Student: Which surface of the archaeal small ribosomal subunit protein uS8 does this nanobody cover? Here are the sequences, numbered sequentially along each chain rather than by an antibody scheme.

Target: MQHDTLSDALSSINNAARQGKTHAMISPTSDLVKNVLIQLQQLGYIGVFELVEDGQGGKFKVEVKPQINECQPIKPNFAVGNDEFEKWAKRYLPAQGFGEILVTTSQGVMTHSKARKEDVGGKLLGYVY

Starting nanobody: QVQLQESGGGLVQAGSSLRLACAATGSTFNIRVMGWYRQAPGKQRGMVAIITSKGNPVYADSVKGRFTISRDNAKNTVYLQMNSLKPEDTATYYCHAGQYIDSGDIPGFIGYWGQGTQVTVSS

Backbone model:
């Protein structure tokens, strides 16, 4: 049995990108998954995504872009303060200034770069680069 | 452990071109990014260009259209073609490599740096 819906979604996107596919199908859907997809879209890692009816609660059909090198969940979802993001970026991202860590905060899902600018902490969700 | 060796720096006049190269040797498995940073006196080290093993480049705004990064994965070598050089490009250029290590604890990246090569652009 898989651990959680968001981890499965990020892994599905990563697998599609690694295989050179143009789309990933993500199920089940949730508000958290949707909000993460919005961040990935704003960052340019994915394109359009849409809800596709399948008789079982729907799926997100997500356009995957070739610029994704890696997209993975972070487990456990470490709670981090607003001054701890750099050390986690050095762990998960391959170079300074390249890639983003996705964070859920009291102000919503955002990138670690935005979370640092907004001076908020949160829980790590995953990374992309 | 990975060792990085830069070459190709020098003193040139504004408008000239230079090509930097950086070769990675040692335990070079899973080097997923290579690239260049630069540091001018009194400034912090800043990204110039990064390229992934898939060939996806990223550039600092100040060098877009003038610099081109490329990579030879078989030789673990990254190149920076620097055209239309300006005096503000004067800096020590450092090669960087990001190696992914899947250890038994927490997988992650180790960053490596070269010793740097000086590029000086006179007006």
């Amino acid at each position: 049995m898989q651990h959680d819906t968001l981890s499965d979604a990020l892994s599905s996107i990563n697998n599609a990108a690694r295989q050179g596919k143009t789309h990933a199908m993500i199920s089940p859907t949730s508000d958290l998954v949707k909000n993460v997809l919005i961040q990935l879209q704003q960052l340019g890692y994915i394109g359009v995504f849409e809800l596709v009816e399948d008789g079982q609660g729907g799926k997100f059909k997500v356009e995957v872009k070739p610029q994704i090198n890696e997209c993975q969940p972070i487990k456990p979802n470490f709670a981090v303060g607003n001054d701890e993001f750099e050390k986690w970026a050095k762990r998960y991202l391959p170079a300074q200034g390249f890639g983003e860590i996705l964070v859920t905060t009291s102000q919503g899902v955002m990138t670690h770069s935005k979370a640092r600018k907004e001076d908020v902490g949160g829980k790590l969700l995953g990374y992309v680069y | 452990q990975v060792q990085l060796q830069e070459s190709g720096g020098g003193l040139v006049q504004a408008g000239s071109s230079l090509r930097l190269a950086c070769a990675a040797t040692g335990s070079t498995f899973n080097i997923r990014v290579m690239g260049w940073y630069r540091q001018a006196p009194g400034k912090q080290r800043g990204m110039v260009a990064i390229i992934t093993s898939k060939g996806n480049p990223v550039y600092a705004d100040s060098v877009k259209g003038r610099f081109t990064i490329s990579r030879d994965n078989a030789k673990n070598t990254v190149y920076l073609q620097m055209n239309s050089l300006k005096p503000e490009d004067t800096a020590t250029y450092y090669c960087h490599a990001g190696q992914y290590i899947d250890s038994g604890d927490i997988p992650g990246f180790i960053g490596y740096w070269g010793q740097g090569t000086q590029v000086t652009v006179s007006s």

Tutor: It covers the target's helix around Arg91, the following loop through Pro94, Ala95 and Phe98, and neighbouring strand residues including Asn69, Glu70 and Tyr129. All the structures and binding outcomes we discuss are computed, not measured. Each variant is compared with the reference, the best design so far.

Student: The binder's Val58, in CDR2, rests against the target's Phe98. What does Val58→Asn do?

Tutor: It is predicted to be harmless but no improvement, so the reference stays. Asn58 also lies against Phe98, suggesting that this contact tolerates a small polar side chain.

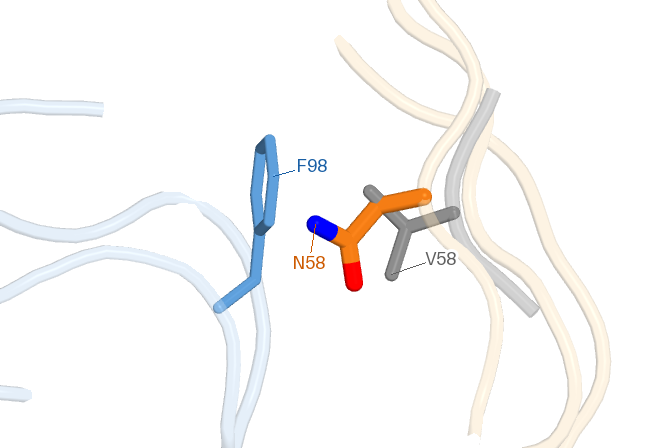
Val58→Asn beside Phe98, with the old side chain gray, the new one orange and target residues blue. Throughout, dashed lines are the polar contacts of just the one model drawn; the text follows the consensus of the predictions, so the two can differ.

Student: What about Asn56→Ser + Gly111→His? Asn56 in CDR2 hydrogen-bonds to the backbone of the target's Pro66, while Gly111 in CDR3 has no stable contact.

Tutor: That is a large predicted gain, and it becomes the reference. His111 hydrogen-bonds to the target's Lys90 backbone and sits against Lys90 and Pro94. Ser56 makes no lasting contact, and the binder loses Thr52's contacts with Asn69 and His96's bond to Pro94. Histidine plausibly adds an anchor where glycine offers none, but the two changes cannot be credited separately.

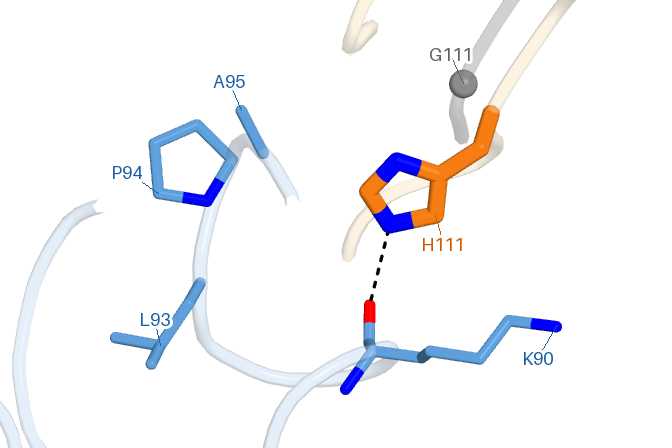
Gly111→His with the target's Lys90, Leu93, Pro94 and Ala95.

Student: The binder's Gly98, in CDR3, only grazes the target's Pro94. How does Gly98→Asn fare?

Tutor: It is expected to hurt badly, and no reliable bound arrangement emerges. Perhaps a side chain has no room here, or the loop needs glycine's flexibility.

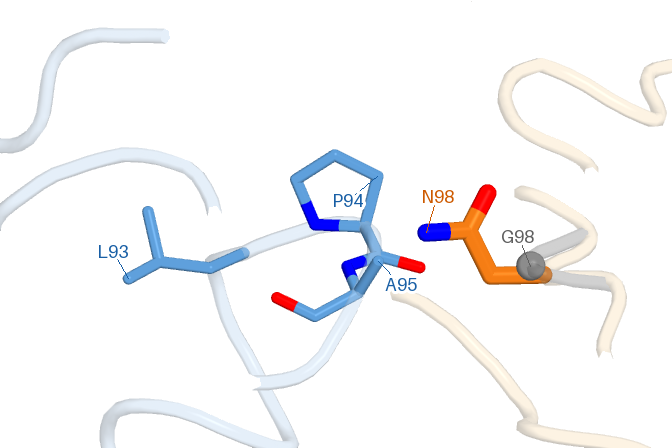
Gly98→Asn overlaid on the earlier design's pose, near the target's Leu93, Pro94 and Ala95.

Student: And Ile106→Leu + Phe109→Leu in CDR3? Ile106 touches the target's Arg91. Phe109 shares a backbone hydrogen bond with Arg91 and contacts Tyr92, Leu93, Pro94 and Tyr129.

Tutor: The pair is predicted to be helpful and forms the new reference. Leu106 nestles against Phe78, Trp88 and Arg91, and its backbone bonds to Arg91. Leu109 keeps the backbone bond but now leans only on Arg91. Elsewhere, the binder's Arg32 gains a bond to Tyr127 and Ile50 reaches Ala95, while Tyr37 leaves Gln96 and Val33 leaves Phe98. Leucine's shape may suit the aromatic patch, though neither change is tested alone.

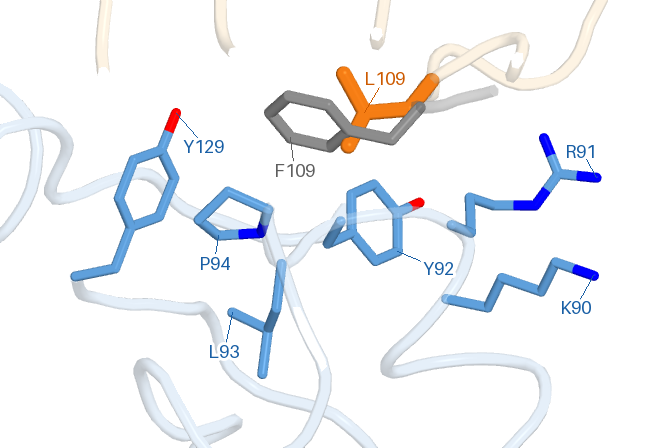
Phe109→Leu with the target's Lys90 through Pro94 and Tyr129.

Student: With both leucines against Arg91, and Leu106 also on Phe78 and Trp88, what comes of Leu106→Asn + Leu109→Glu?

Tutor: A large predicted loss, with no dependable model of the complex. Glutamate could in principle pair with arginine, but these polar side chains probably replace the leucines' nonpolar contacts poorly.

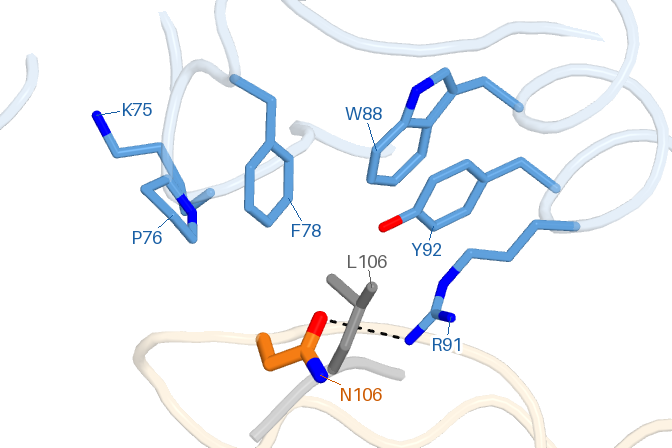
Leu106→Asn among the target's Phe78, Trp88, Arg91 and Tyr92.

Student: In CDR1, Arg32 lies against the target's Glu70, forms a salt bridge with it and hydrogen-bonds to Tyr127. Val33 touches Pro94. What about Arg32→Asn + Val33→Phe?

Tutor: This variant is predicted to be very harmful. Asn32 bonds to Tyr129 instead, and Phe33 still meets Pro94. Leu109 picks up Tyr92, but His111 no longer rests on Lys90. Losing the charge pair is a likely cost, although phenylalanine's bulk may contribute.

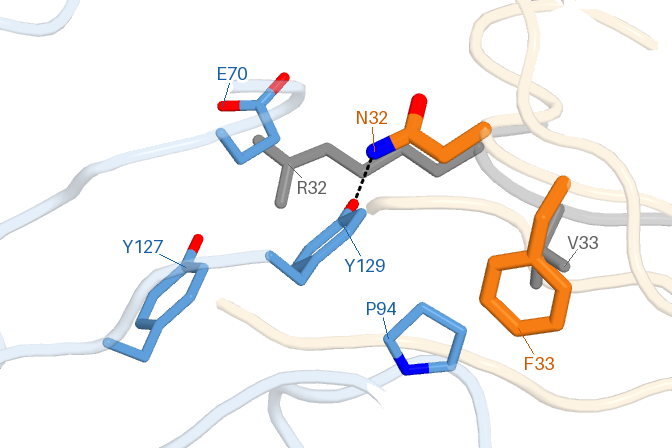
Arg32→Asn + Val33→Phe with the target's Glu70, Pro94, Tyr127 and Tyr129.

Student: How about Val33→Ile + Ile50→Leu? Val33 is on the target's Pro94, and Ile50 in CDR2 is on Ala95 and Phe98.

Tutor: These are expected to hurt. Ile33 stays on Pro94, but Leu50 loses Phe98 and merely brushes Pro94 and Ala95. Moving the side chain's branch away from the backbone may spoil the fit at position 50, though Ile33 could share the blame.

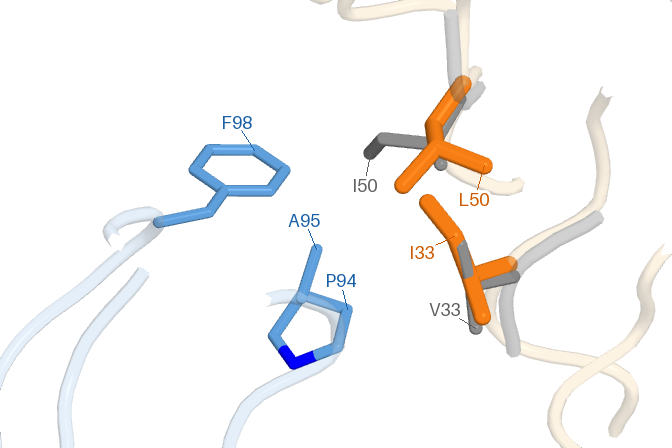
Val33→Ile + Ile50→Leu beside the target's Pro94, Ala95 and Phe98.

Student: What happens with Arg32→Lys + His96→Tyr? Arg32 holds the target's Glu70 and Tyr127, and His96 in CDR3 now hardly reaches Pro94.

Tutor: The predicted loss is large. Lys32 keeps the salt bridge but loses the Tyr127 bond and the close fit against Glu70. Tyr96 contacts Pro94, and both it and the binder's Tyr37 bond to that backbone. Leu109 gains Tyr92, but CDR2 gives up contacts with Ala95, Phe98 and Pro66. Charge alone may not replace arginine, or tyrosine may shift the binder.

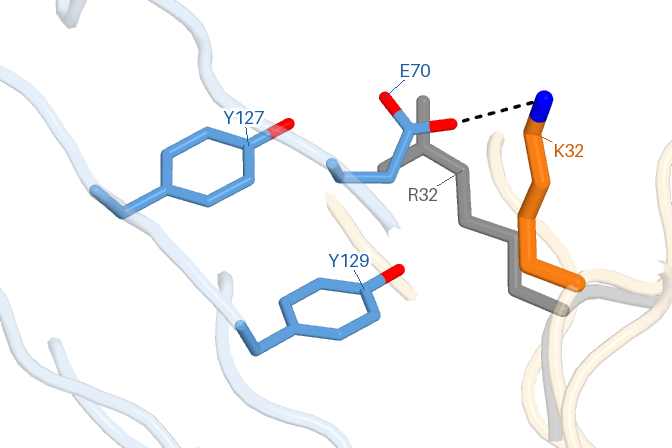
Arg32→Lys with the target's Glu70, Tyr127 and Tyr129.

Student: And Arg32→Lys + Gly108→Leu? Besides Arg32's links to Glu70 and Tyr127, this involves a CDR3 glycine that skims the target's Arg91 and Tyr92.

Tutor: That combination is expected to hurt severely, and the binder cannot be placed with confidence. Lysine lacks arginine's broad hydrogen-bonding tip, and leucine may crowd the loop. Either could be responsible.

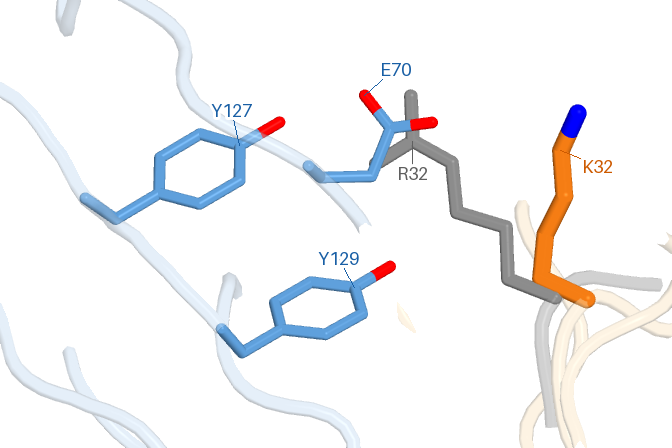
Arg32→Lys near the target's Glu70, Tyr127 and Tyr129.

Student: Leu106 sits on the target's Phe78, Trp88 and Arg91, and the backbone of Pro107 bonds to Arg91. What does Leu106→Tyr + Pro107→Tyr give?

Tutor: It gives a large predicted loss and no trustworthy bound structure. The rings may be too bulky, or removing proline may loosen CDR3.

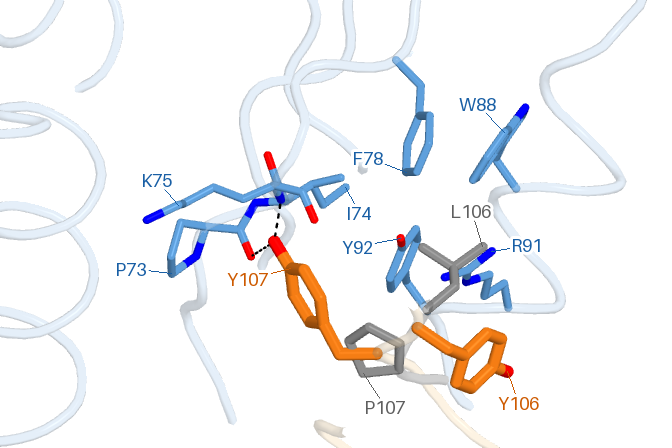
Leu106→Tyr + Pro107→Tyr near the target's Phe78, Trp88, Arg91 and Tyr92.

Student: What about Arg32→Thr alone, at the contact with Glu70 and Tyr127?

Tutor: It is predicted to be strongly harmful, leaving the binding geometry uncertain. This isolates position 32. Threonine is short and uncharged, so it presumably cannot span those target residues as arginine does.

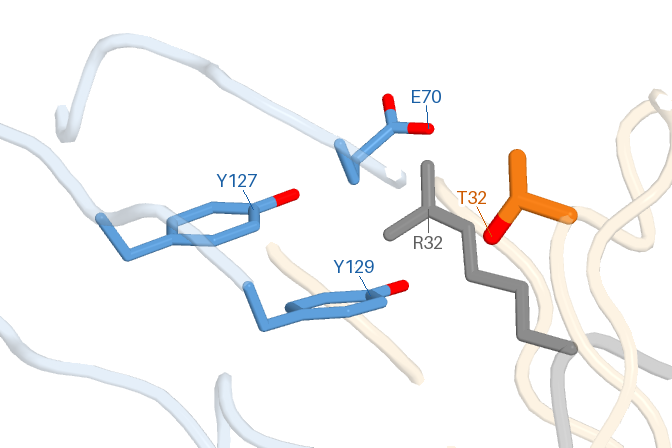
Arg32→Thr with the target's Glu70, Tyr127 and Tyr129.

Student: Take Arg32→Phe + Thr52→Asn. Arg32 pairs with Glu70, and in the present reference Thr52 in CDR2 hydrogen-bonds to the target's Asn69 and touches both it and Phe98.

Tutor: Expect these to hurt greatly, as no convincing complex is predicted. Phenylalanine offers neither charge nor a hydrogen-bonding side chain, which could explain the result without any effect from Asn52.

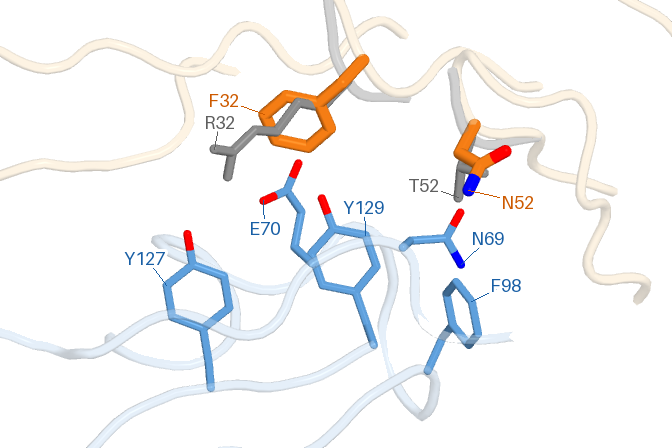
Arg32→Phe + Thr52→Asn overlaid on the earlier design's pose, with the target's Asn69, Glu70, Phe98 and Tyr127.

Student: How does Ile50→Gln + His96→Phe fare? Ile50 covers the target's Ala95 and Phe98, while His96 is only just in reach of Pro94.

Tutor: Another large predicted loss, without a reliable placement. Glutamine brings a polar group to a nonpolar patch. Both variants with a larger ring at position 96 also fare badly, though each carries a second change.

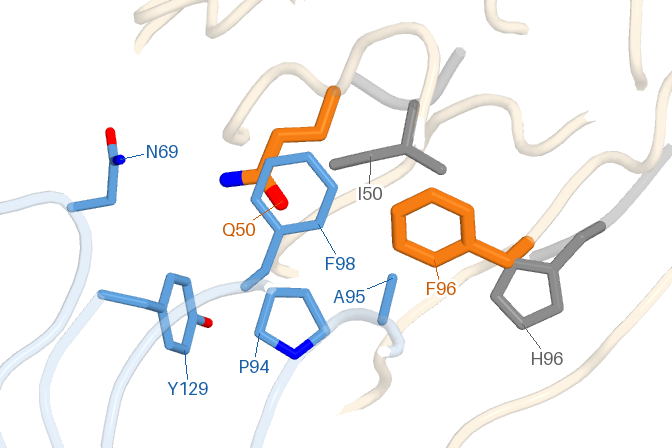
Ile50→Gln + His96→Phe near the target's Pro94, Ala95 and Phe98.

Student: And Leu106→Thr + Gly108→Tyr, where leucine meets the target's Phe78, Trp88 and Arg91, and glycine lightly touches Arg91 and Tyr92?

Tutor: They are predicted to be very harmful, and the model settles on no clear arrangement. Threonine may underfill the aromatic patch, while tyrosine may not fit in glycine's place.

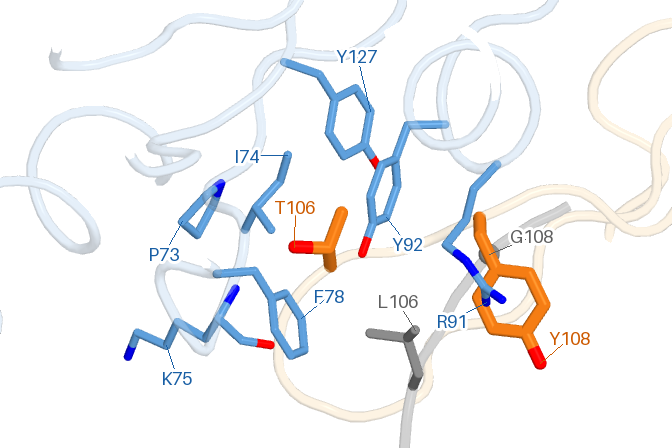
Leu106→Thr + Gly108→Tyr overlaid on the earlier design's pose, near the target's Phe78, Arg91 and Tyr92.

Student: Pro107 bonds to the target's Arg91 through its backbone. What does Pro107→Thr do?

Tutor: It is expected to hurt a great deal, with no credible bound model. Threonine has the same backbone carbonyl, so the contact itself doesn't explain this. Proline's ring probably holds the loop in a shape that fits.

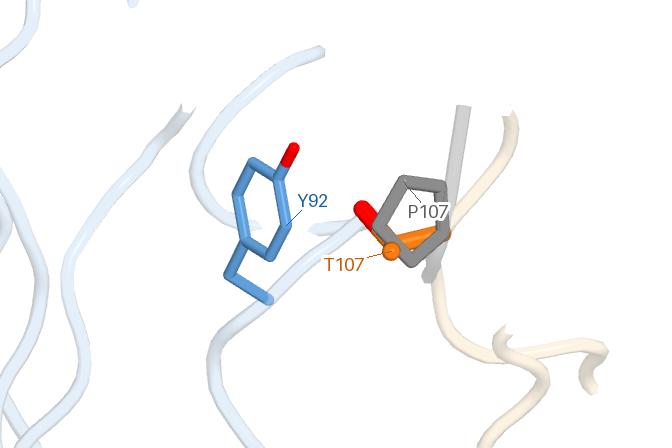
Pro107→Thr overlaid on the earlier design's pose, beside the target's Tyr92.

Student: What about Thr52→Ser, where threonine bonds to the target's Asn69 and lies against Asn69 and Phe98?

Tutor: The change brings a large predicted loss. Ser52 keeps Asn69 but loses Phe98. The binder's Lys54 also loses its bond to Pro66 and Leu109 no longer leans on Arg91, although Tyr37 gains a bond to Pro94. Threonine's methyl group likely helps seat CDR2 against the aromatic ring.

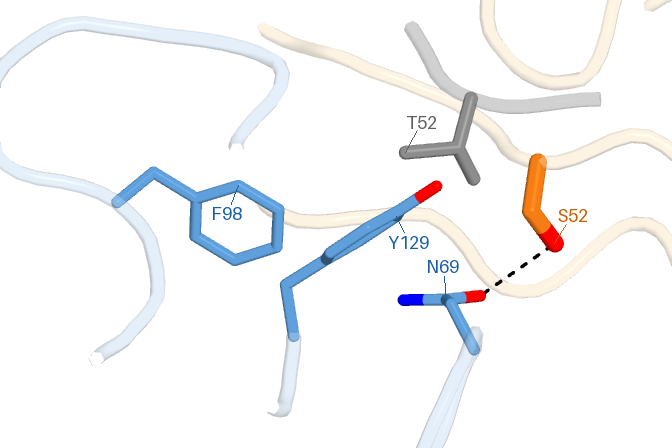
Thr52→Ser with the target's Asn69, Phe98 and Tyr129.

Student: And Ile50→Val, at the contact with the target's Ala95 and Phe98?

Tutor: It is predicted to be helpful and becomes the reference. Val50 touches the same residues, so the contacts don't explain the gain. Valine keeps isoleucine's branching near the backbone, unlike leucine or glutamine, and its smaller size may fit more comfortably.

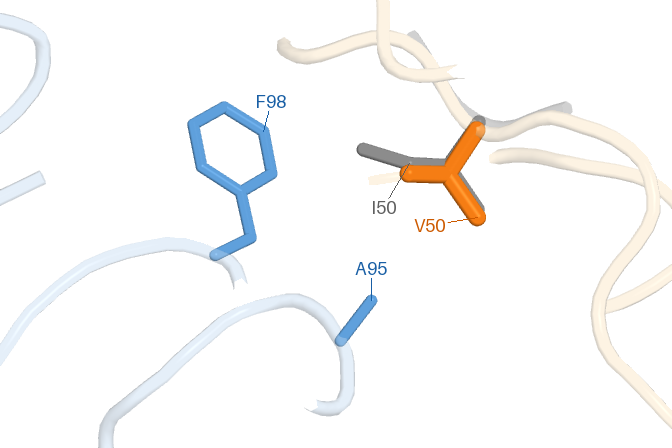
Ile50→Val against the target's Ala95 and Phe98.

Student: Which design is best overall, and what does this target want?

Tutor: The best carries Ile50→Val + Asn56→Ser + Ile106→Leu + Phe109→Leu + Gly111→His. It has a confidently modelled interface and a large predicted gain over the start.

Final nanobody: QVQLQESGGGLVQAGSSLRLACAATGSTFNIRVMGWYRQAPGKQRGMVAVITSKGSPVYADSVKGRFTISRDNAKNTVYLQMNSLKPEDTATYYCHAGQYIDSGDLPGLIHYWGQGTQVTVSS

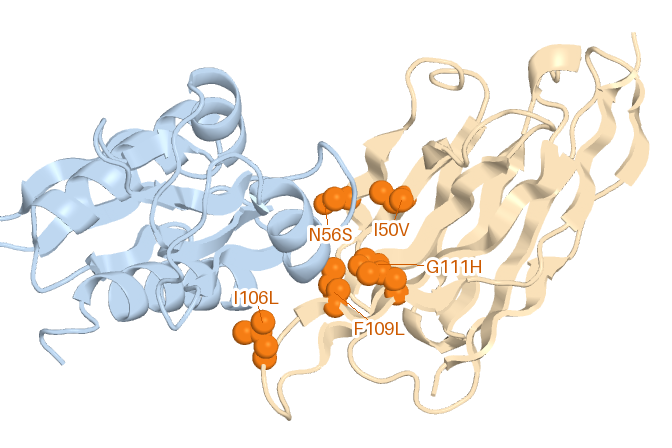
The final complex, with the target pale blue, the binder pale orange and side chains that differ from the start as orange spheres.

Tutor: The predictions favor arginine at binder position 32 to bridge the target's Glu70 and Tyr127. In CDR2 they favor a compact, branched nonpolar residue at 50 against Ala95 and Phe98, and threonine at 52, whose hydroxyl and methyl suit Asn69 and Phe98. Lys54 and Ser56 add hydrogen bonds around Asn69 in the final model, while position 58 accepts valine or asparagine.

In CDR3 they favor leucine at 106 on Phe78 and Trp88, proline at 107, leucine at 109 against Arg91, and histidine at 111 bonding to Lys90's backbone, though the leucines and histidine each arrive in a paired change. They argue against replacing the binder's Arg32, Thr52, Gly98 or Pro107. On the weaker evidence of pairs, they also disfavor polar side chains at 50, 106 and 109, and added bulk at 33, 96, 106 and 108.